Student: The target is a universal stress protein from Lactobacillaceae: MPSRYTNILVPVDSSDAAQAAFTEAVNIAQRHQANLTALYVVDDSAYHTPALDPVLSELLDAEAAHAKDAMRQRQQFVATTSAPNLKTEISYGIPKHTIEDYAKQHPEIDLIVLGATGTNSPHRVAVGSTTSYVVDHAPCNVIVIR

The starting minibinder has 87 residues: MSEERRRVLRAVEAARAVARGLPGRRIEELSDEEVREVVEALEEIAANGMSAGSFRRILEEEFPDEEEREEVLRLLLQILAAWAARR

Backbone model:
């Protein structure tokens, strides 16, 4: 295990588990004086279903607007801490693949911090499919927050 | 109540019923049958030619509280994304 992390990735969504993972990632970043990147993936898996196009467009736009606001609030929160500046990214895609690709394209990232579950599974101890996929495919250390 | 409004409310009610069944489960664990009513309701909205603007307007009228409206939209997207990922 490295004695100090330098660049941390924390994938987030709107879930309580993602918020807990984010909070712990900030704590680790403060302790290590590591750069922190929060990545919000707007899940566009349904985009390939053209019959839903007008509704899907509105749903995706609303989620992206929510993500932008949530990331601004996270930046404001980190500014109150001793952690370095928070870098935020919002992407469209399949969450597990987008997280994997991001980490591989940014080899300076030496830690990924994940929530154990995603949306709508707050009291289960089972690891979510995105989290289990990232644990299996990540190019660096992963911490899973329960 | 207009037919457009009824279709939107059907989709929202179906999605909320799915959400009430989620404690102790991940959304990815839902079967096609469990989410079928939501997907069918959304497909019916699109098949009847509802514009994105009409969809937005109806949601704003039915759910004037922004936080509640955002929660509804997010739930619909999560269900659709989970369903589509199995395709």
């Amino acid at each position: 295990m490295p004695s100090r992390y330098t660049n941390i990735l924390v994938p987030v969504d709107s879930s309580d588990a993602a918020q807990a993972a984010f909070t712990e990632a900030v704590n680790i970043a403060q302790r290590h004086q590591a750069n922190l990147t929060a990545l919000y993936v707007v899940d566009d898996s349904a985009y390939h279903t053209p019959a839903l196009d007008p509704v899907l467009s509105e749903l995706l736009d609303a989620e992206a607007a929510h993500a932008k606001d949530a990331m601004r609030q996270r930046q404001q929160f980190v500014a109150t801490t001793s952690a370095p500046n928070l870098k935020t990214e919002i992407s469209y895609g399949i969450p597990k693949h987008t997280i994997e690709d991001y980490a591989k394209q940014h080899p300076e990232i030496d830690l990924i911090v994940l929530g154990a579950t995603g949306t709508n599974s707050p009291h289960r101890v089972a690891v979510g499919s995105t989290t289990s996929y990232v644990v299996d495919h990540a190019p660096c250390n992963v911490i899973v927050i329960r | 109540m207009s037919e457009e409004r009824r279709r939107v409310l059907r989709a929202v009610e179906a999605a909320r019923a799915v959400a009430r069944g989620l404690p102790g489960r991940r959304i990815e664990e839902l079967s096609d049958e469990e989410v079928r009513e939501v997907v069918e309701a959304l497909e019916e909205i699109a098949a009847n030619g509802m514009s994105a603007g009409s969809f937005r307007r109806i949601l704003e009228e039915e759910f004037p509280d922004e936080e509640e409206r955002e929660e509804v939209l997010r739930l619909l997207l999560q269900i659709l994304a989970a369903w589509a990922a199995r395709r």

Where do they meet?

Tutor: Along a helical stretch of the target, including Leu52, Val55, Glu58, Leu59 and Glu63, and at loops around Ser14, Thr49 and Thr119 to Ser129. All structures and outcomes here are computed, not measured. Each mutant alters the incumbent, the best binder so far.

Student: Binder Arg56 forms a salt bridge with target Glu58, and Ala81 rests on target Asp43. Should I expect arginine 56 to isoleucine, alanine 81 to glycine, arginine 25 to threonine and glutamate 29 to aspartate to boost binding?

Tutor: No, expect a steep decline, with no reliable placement. Losing the bridge and putting flexible glycine in a helix could both contribute.

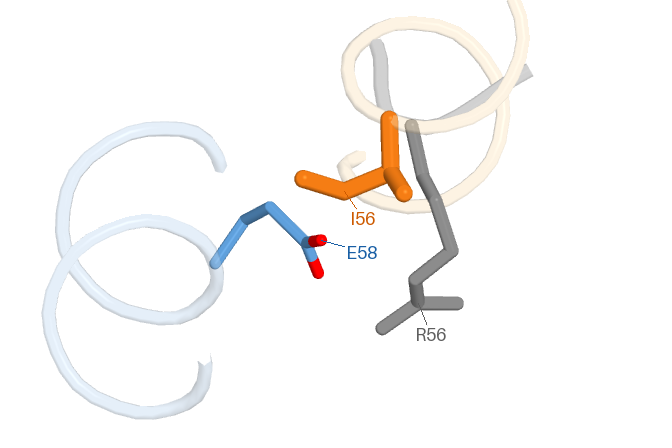
Arginine 56 to isoleucine by target Glu58, overlaid on the earlier pose, with the old side chain gray, the new orange and the target blue. These views use one predicted model apiece and draw its polar contacts as dashes; some don't hold up in repeat predictions, and the text doesn't count them.

Student: Imagine arginine 25 to tyrosine, arginine 26 to serine, glutamate 29 to tryptophan and leucine 73 to phenylalanine. Arg26 lies against target Gly128, and Leu73 against target Leu59 and Ala62. How would affinity compare?

Tutor: Predicted affinity is lower. Phe73 keeps those partners, but none of the new loop residues holds the target. Serine may be too short.

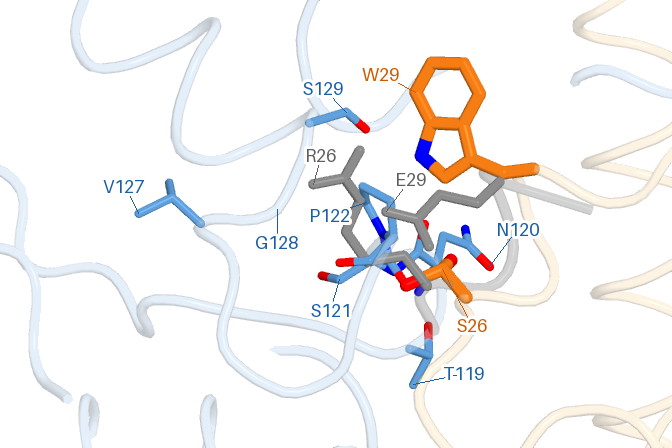
Arginine 26 to serine and glutamate 29 to tryptophan, near target Gly128 and Ser129.

Student: Binder Glu43 touches target Leu52, and Ala46 grazes target Pro54. With glutamate 43 to arginine, alanine 46 to isoleucine and arginine 26 to glutamine, would binding strengthen?

Tutor: No, it is predicted to weaken greatly, leaving no trustworthy pose. Crowding near target Leu52 is possible, but no substitution can be singled out.

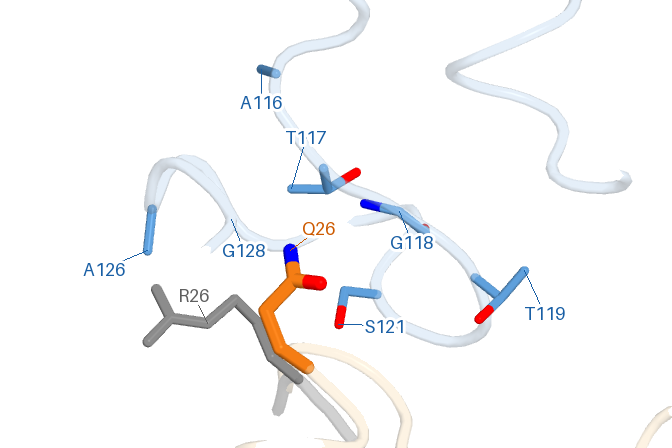
Arginine 26 to glutamine, overlaid on the earlier pose near target Ala126 and Gly128.

Student: Binder Phe55 sits against target Val55, Glu58 and Leu59. Is phenylalanine 55 to lysine an improvement or a regression?

Tutor: A large predicted regression, without a credible pose. Lysine might seem to suit Glu58, but the neighboring valine and leucine probably need nonpolar cover.

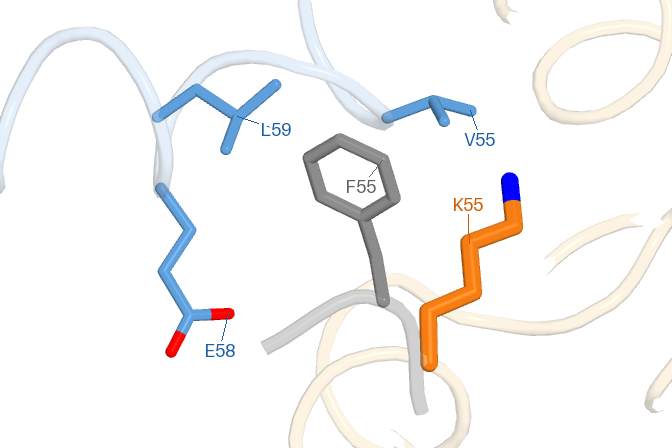
Phenylalanine 55 to lysine, with target Val55, Glu58 and Leu59.

Student: Should I expect a boost from alanine 46 to phenylalanine, arginine 74 to lysine, leucine 80 to aspartate and alanine 84 to glutamate? On the target, Arg74 hydrogen-bonds to Ser14, Leu80 touches Leu52, and Ala84 touches Ser45 and Ala46.

Tutor: No, expect a severe drop and no dependable placement. Acids replacing nonpolar contacts are plausible culprits, since burying charge is costly.

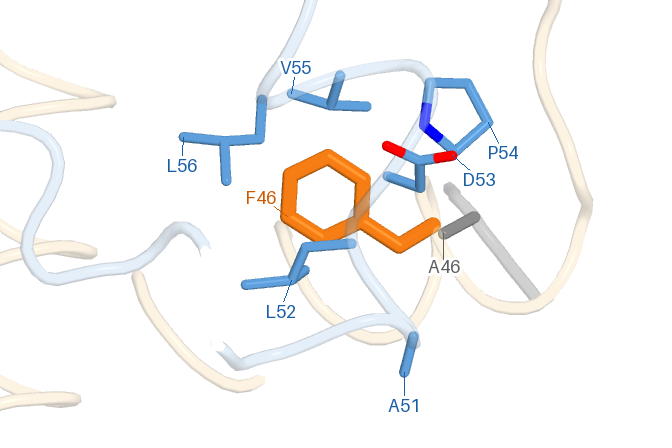
Alanine 46 to phenylalanine, overlaid on the earlier pose near target Leu52 and Pro54.

Student: Binder Met50 brushes target Pro54, Leu76 contacts target Leu59, and Gln78 hydrogen-bonds to target Thr119. How do methionine 50 to tryptophan, leucine 76 to tyrosine and glutamine 78 to histidine compare?

Tutor: Modelled affinity falls. Tyr76 keeps its partner and His78 bonds to target Glu63, but the binder shifts, losing contacts at target Thr49, Val55 and Gly128. Added bulk may unseat it.

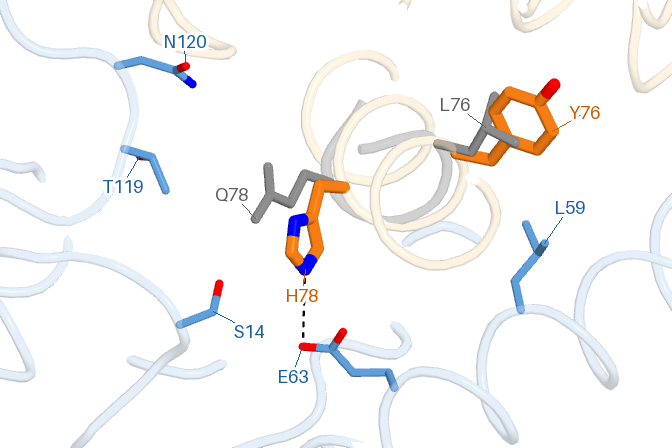
Glutamine 78 to histidine and leucine 76 to tyrosine, with target Leu59, Glu63 and Thr119.

Student: With only arginine 26 to methionine, where the arginine meets target Gly128, would binding get stronger?

Tutor: Yes, it is predicted to, and this becomes the incumbent. Met26 nestles against target Ser121, Arg124, Ala126 and Gly128. A flexible, uncharged chain probably suits this loop, and avoids positive charge near Arg124.

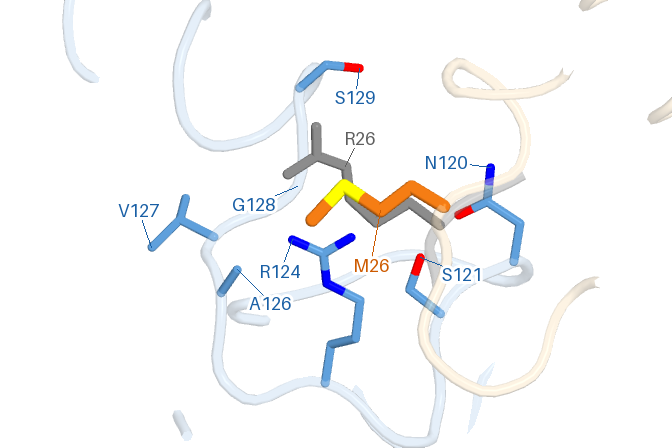
Arginine 26 to methionine, with target Ser121, Arg124, Ala126 and Gly128.

Student: Binder Val18 has no lasting target contact. Is valine 18 to isoleucine an improvement or a regression?

Tutor: Neither; it is predicted on par and is not kept. Ile18 also stays clear of the target, though binder Gln78 loses its bond to target Thr119.

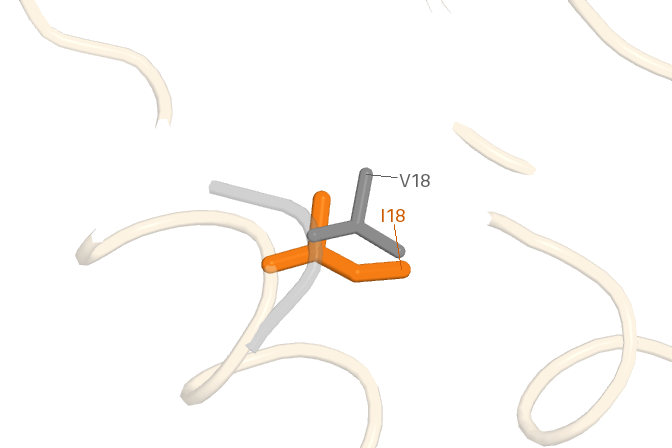
Valine 18 to isoleucine, with no target residue near enough to draw.

Student: Should I expect a boost if valine 18 to isoleucine joins glutamate 43 to valine and isoleucine 45 to valine? Glu43 contacts target Leu52, and Ile45 target Val55.

Tutor: Yes, a boost is likely, and all three enter the incumbent. Val43 meets target Ala51 and Leu52, and binder Ala46 settles onto target Pro54, while Val45 only skims Val55. Removing an acid from this nonpolar patch plausibly helps, but that substitution is not isolated.

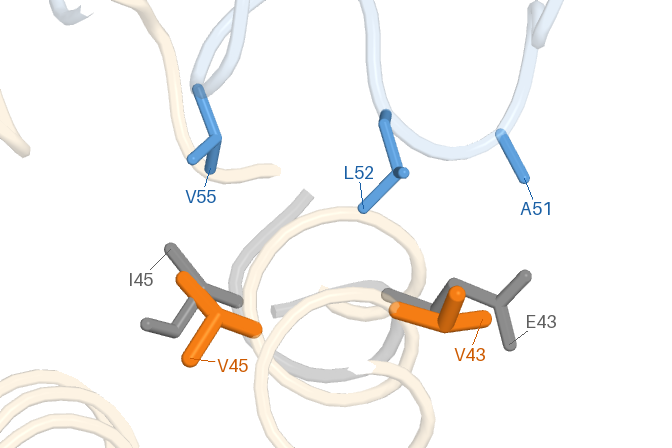
Glutamate 43 to valine and isoleucine 45 to valine, with target Ala51, Leu52 and Val55.

Student: Imagine methionine 26 back to arginine, leucine 73 to arginine, leucine 77 to valine and glutamine 78 to arginine. On the target, Met26 now touches Thr117, Leu73 covers Leu59 and Ala62, and Leu77 spans Leu59, Leu60 and Glu63. How would affinity compare?

Tutor: Far lower by prediction, with no convincing pose. Methionine's advantage is gone, and valine may underfill Leu77's place, but blame cannot be divided.

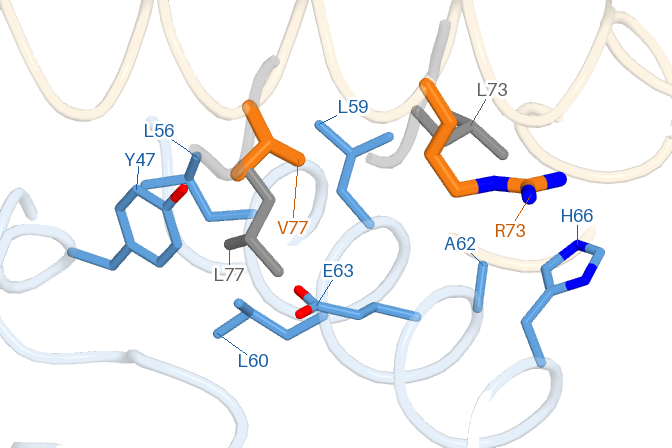
Leucine 77 to valine and leucine 73 to arginine, near target Leu59, Leu60 and Glu63.

Student: Binder Gly24 has no steady partner. Would glycine 24 to aspartate strengthen binding?

Tutor: No, predicted binding stays about the same, so the incumbent stands. Asp24 only brushes target Arg124, apparently too lightly to matter.

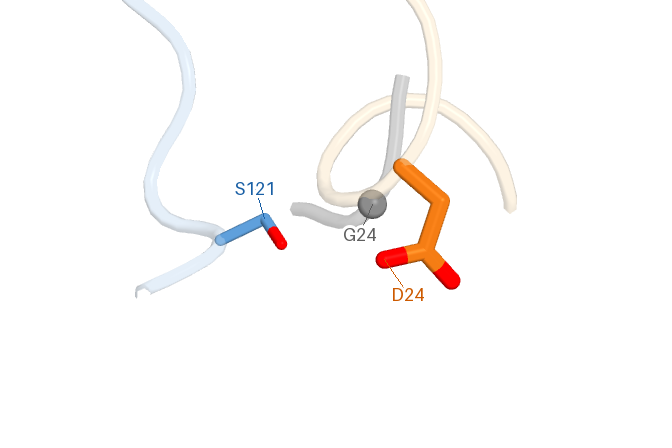
Glycine 24 to aspartate, near target Ser121.

Student: Are leucine 22 to arginine, glutamate 29 to aspartate and phenylalanine 55 to leucine an improvement or a regression? Only Phe55 holds the target, at Val55, Glu58 and Leu59.

Tutor: A large computed regression. Leu55 retains target Glu58 and Leu59 but misses Val55, and nearby contacts rearrange. The ring's breadth may matter, though the other substitutions could contribute.

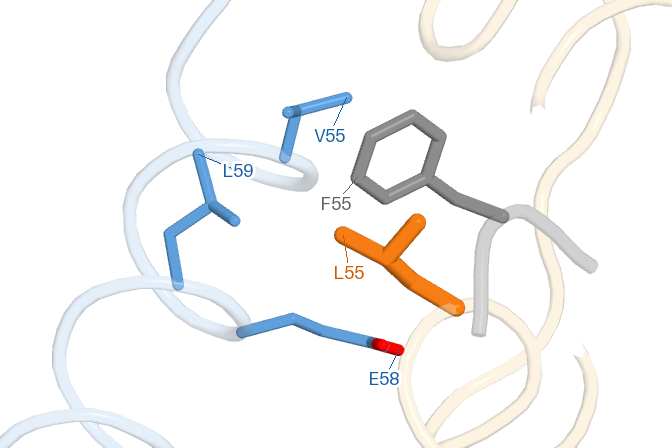
Phenylalanine 55 to leucine, with target Val55, Glu58 and Leu59.

Student: Should I expect a boost from isoleucine 27 to lysine, serine 51 to asparagine and leucine 76 to glutamine? Ile27 and Ser51 graze target Thr119 and Pro54 respectively, while Leu76 presses on target Leu59.

Tutor: No, expect a sharp decline and no reliable pose. Polar glutamine may be poor cover for Leu59.

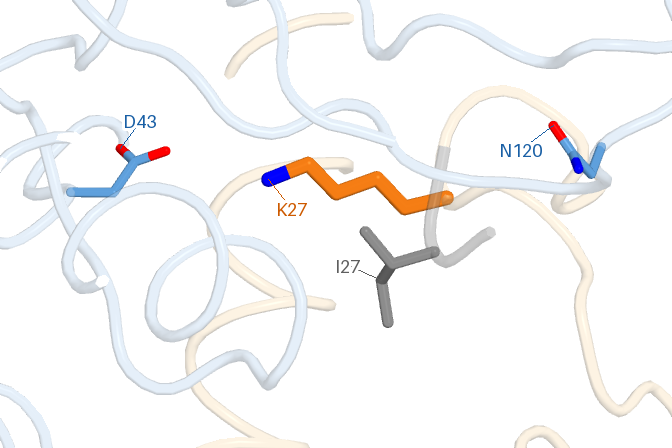
Isoleucine 27 to lysine, near target Asp43 and Asn120.

Student: Imagine leucine 42 to methionine, leucine 73 to threonine, alanine 81 to arginine and tryptophan 83 to leucine. On the target, Leu42 skims Leu52, Leu73 covers Leu59 and Ala62, Ala81 meets Asp43, and Trp83 meets Thr49. How would affinity compare?

Tutor: The predicted affinity is much lower. Arg81 bridges to target Glu63, but the binder moves, Thr73 misses target Ala62, and Glu28 loses its bonds to target Ser129. A new salt bridge apparently cannot repay a disturbed fit.

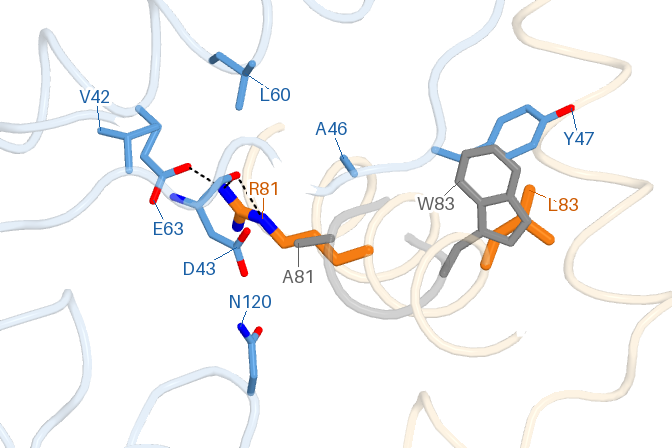
Alanine 81 to arginine and tryptophan 83 to leucine, with target Asp43, Tyr47 and Glu63.

Student: Binder Val45 only skims target Val55. Would valine 45 to glutamate strengthen binding?

Tutor: No, it is predicted to weaken greatly. Glu45 finds no partner, and contacts with target Pro54 and Ser14 vanish. This lightly touching position may support the binder's own packing, which a charge could upset.

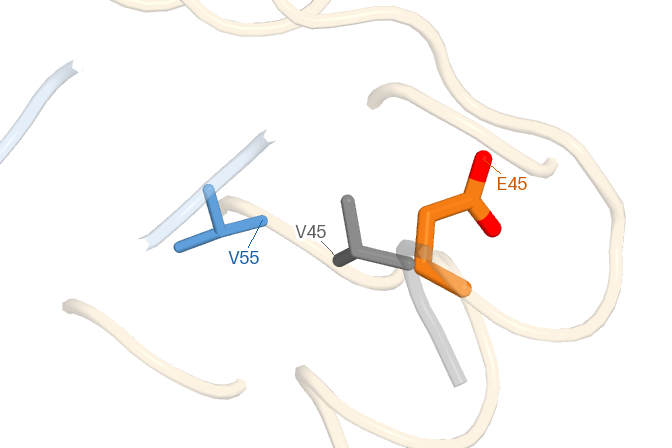
Valine 45 to glutamate, near target Val55.

Student: What about arginine 36 to glutamate, serine 51 to aspartate, glutamate 70 to aspartate and leucine 73 to arginine: improvement or regression? Leu73 covers target Leu59 and Ala62; the rest touch lightly or not at all.

Tutor: A predicted improvement, and all four enter the incumbent. Arg73 keeps both contacts and adds a salt bridge to target Glu58, so its long stem probably replaces leucine while its tip pairs with the acid. It is not isolated, though, and it also appears in an earlier, much poorer mutant.

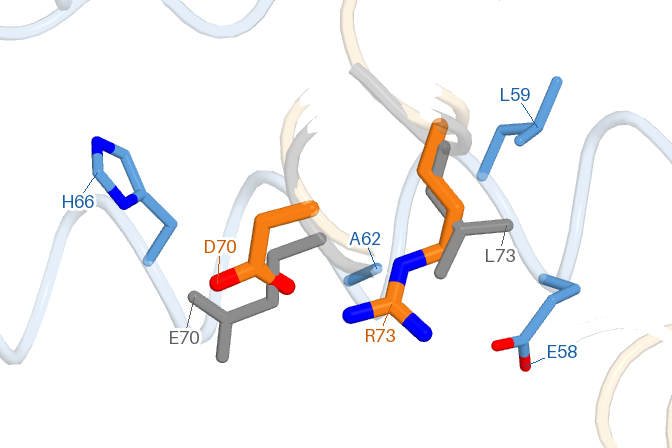
Leucine 73 to arginine and glutamate 70 to aspartate, with target Glu58, Leu59, Ala62 and His66.

Student: Should I expect a boost from proline 23 to glycine, methionine 26 to lysine and glutamate 28 to aspartate? On the target, Pro23 grazes Thr119, Met26 now rests on Ala126, and Glu28 hydrogen-bonds to Ser129.

Tutor: No, expect a decline. Lys26 merely brushes target Thr119, Asp28 loses its hold, and Arg74 releases target Ser14. Aspartate is probably too short to reach Ser129.

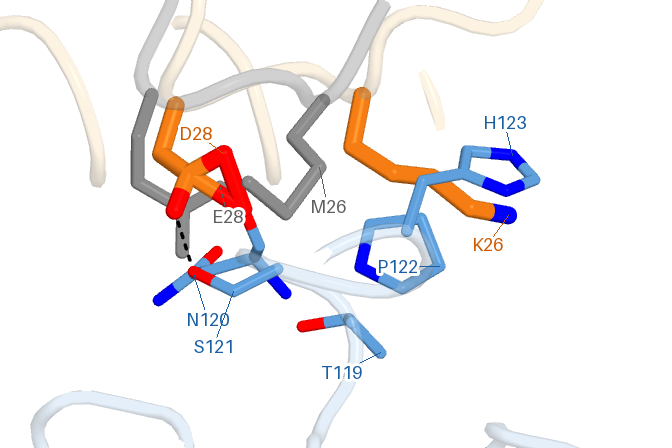
Methionine 26 to lysine and glutamate 28 to aspartate, with the old binder overlaid on the new pose near target Thr119 and Ser121.

Student: Which design comes out best?

Tutor: The one carrying Ile18, Met26, Glu36, Val43, Val45, Asp51, Asp70 and Arg73. It is predicted to bind far better than the start, with a confidently modelled interface: MSEERRRVLRAVEAARAIARGLPGRMIEELSDEEVEEVVEALVEVAANGMDAGSFRRILEEEFPDEEERDEVRRLLLQILAAWAARR

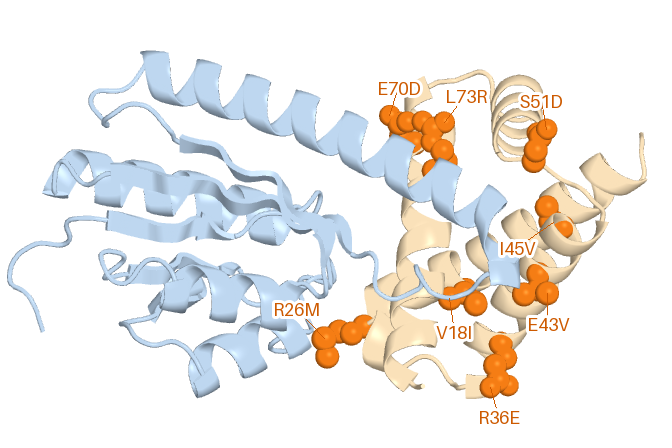
The final complex, target pale blue and binder pale orange, with side chains that differ from the start as orange spheres.

Student: So what does this target want?

Tutor: The predictions favor nonpolar cover for its helical face: binder Phe55, Leu76 and Leu77 around target Leu59, with Val43 and Trp83 at target Leu52. Small alanines at binder positions 46, 81 and 84 fit the close approaches. At the edges, they favor Met26 against the target's Ala126 loop and long polar side chains: Glu28 to target Ser129, Arg73 to target Glu58, and Arg74 to target Ser14.

They disfavor lysine at binder position 55 and glutamate at 45. Less certainly, since these substitutions come in groups, avoid shortening Glu28 or Leu77, making Leu76 polar, or enlarging those alanines.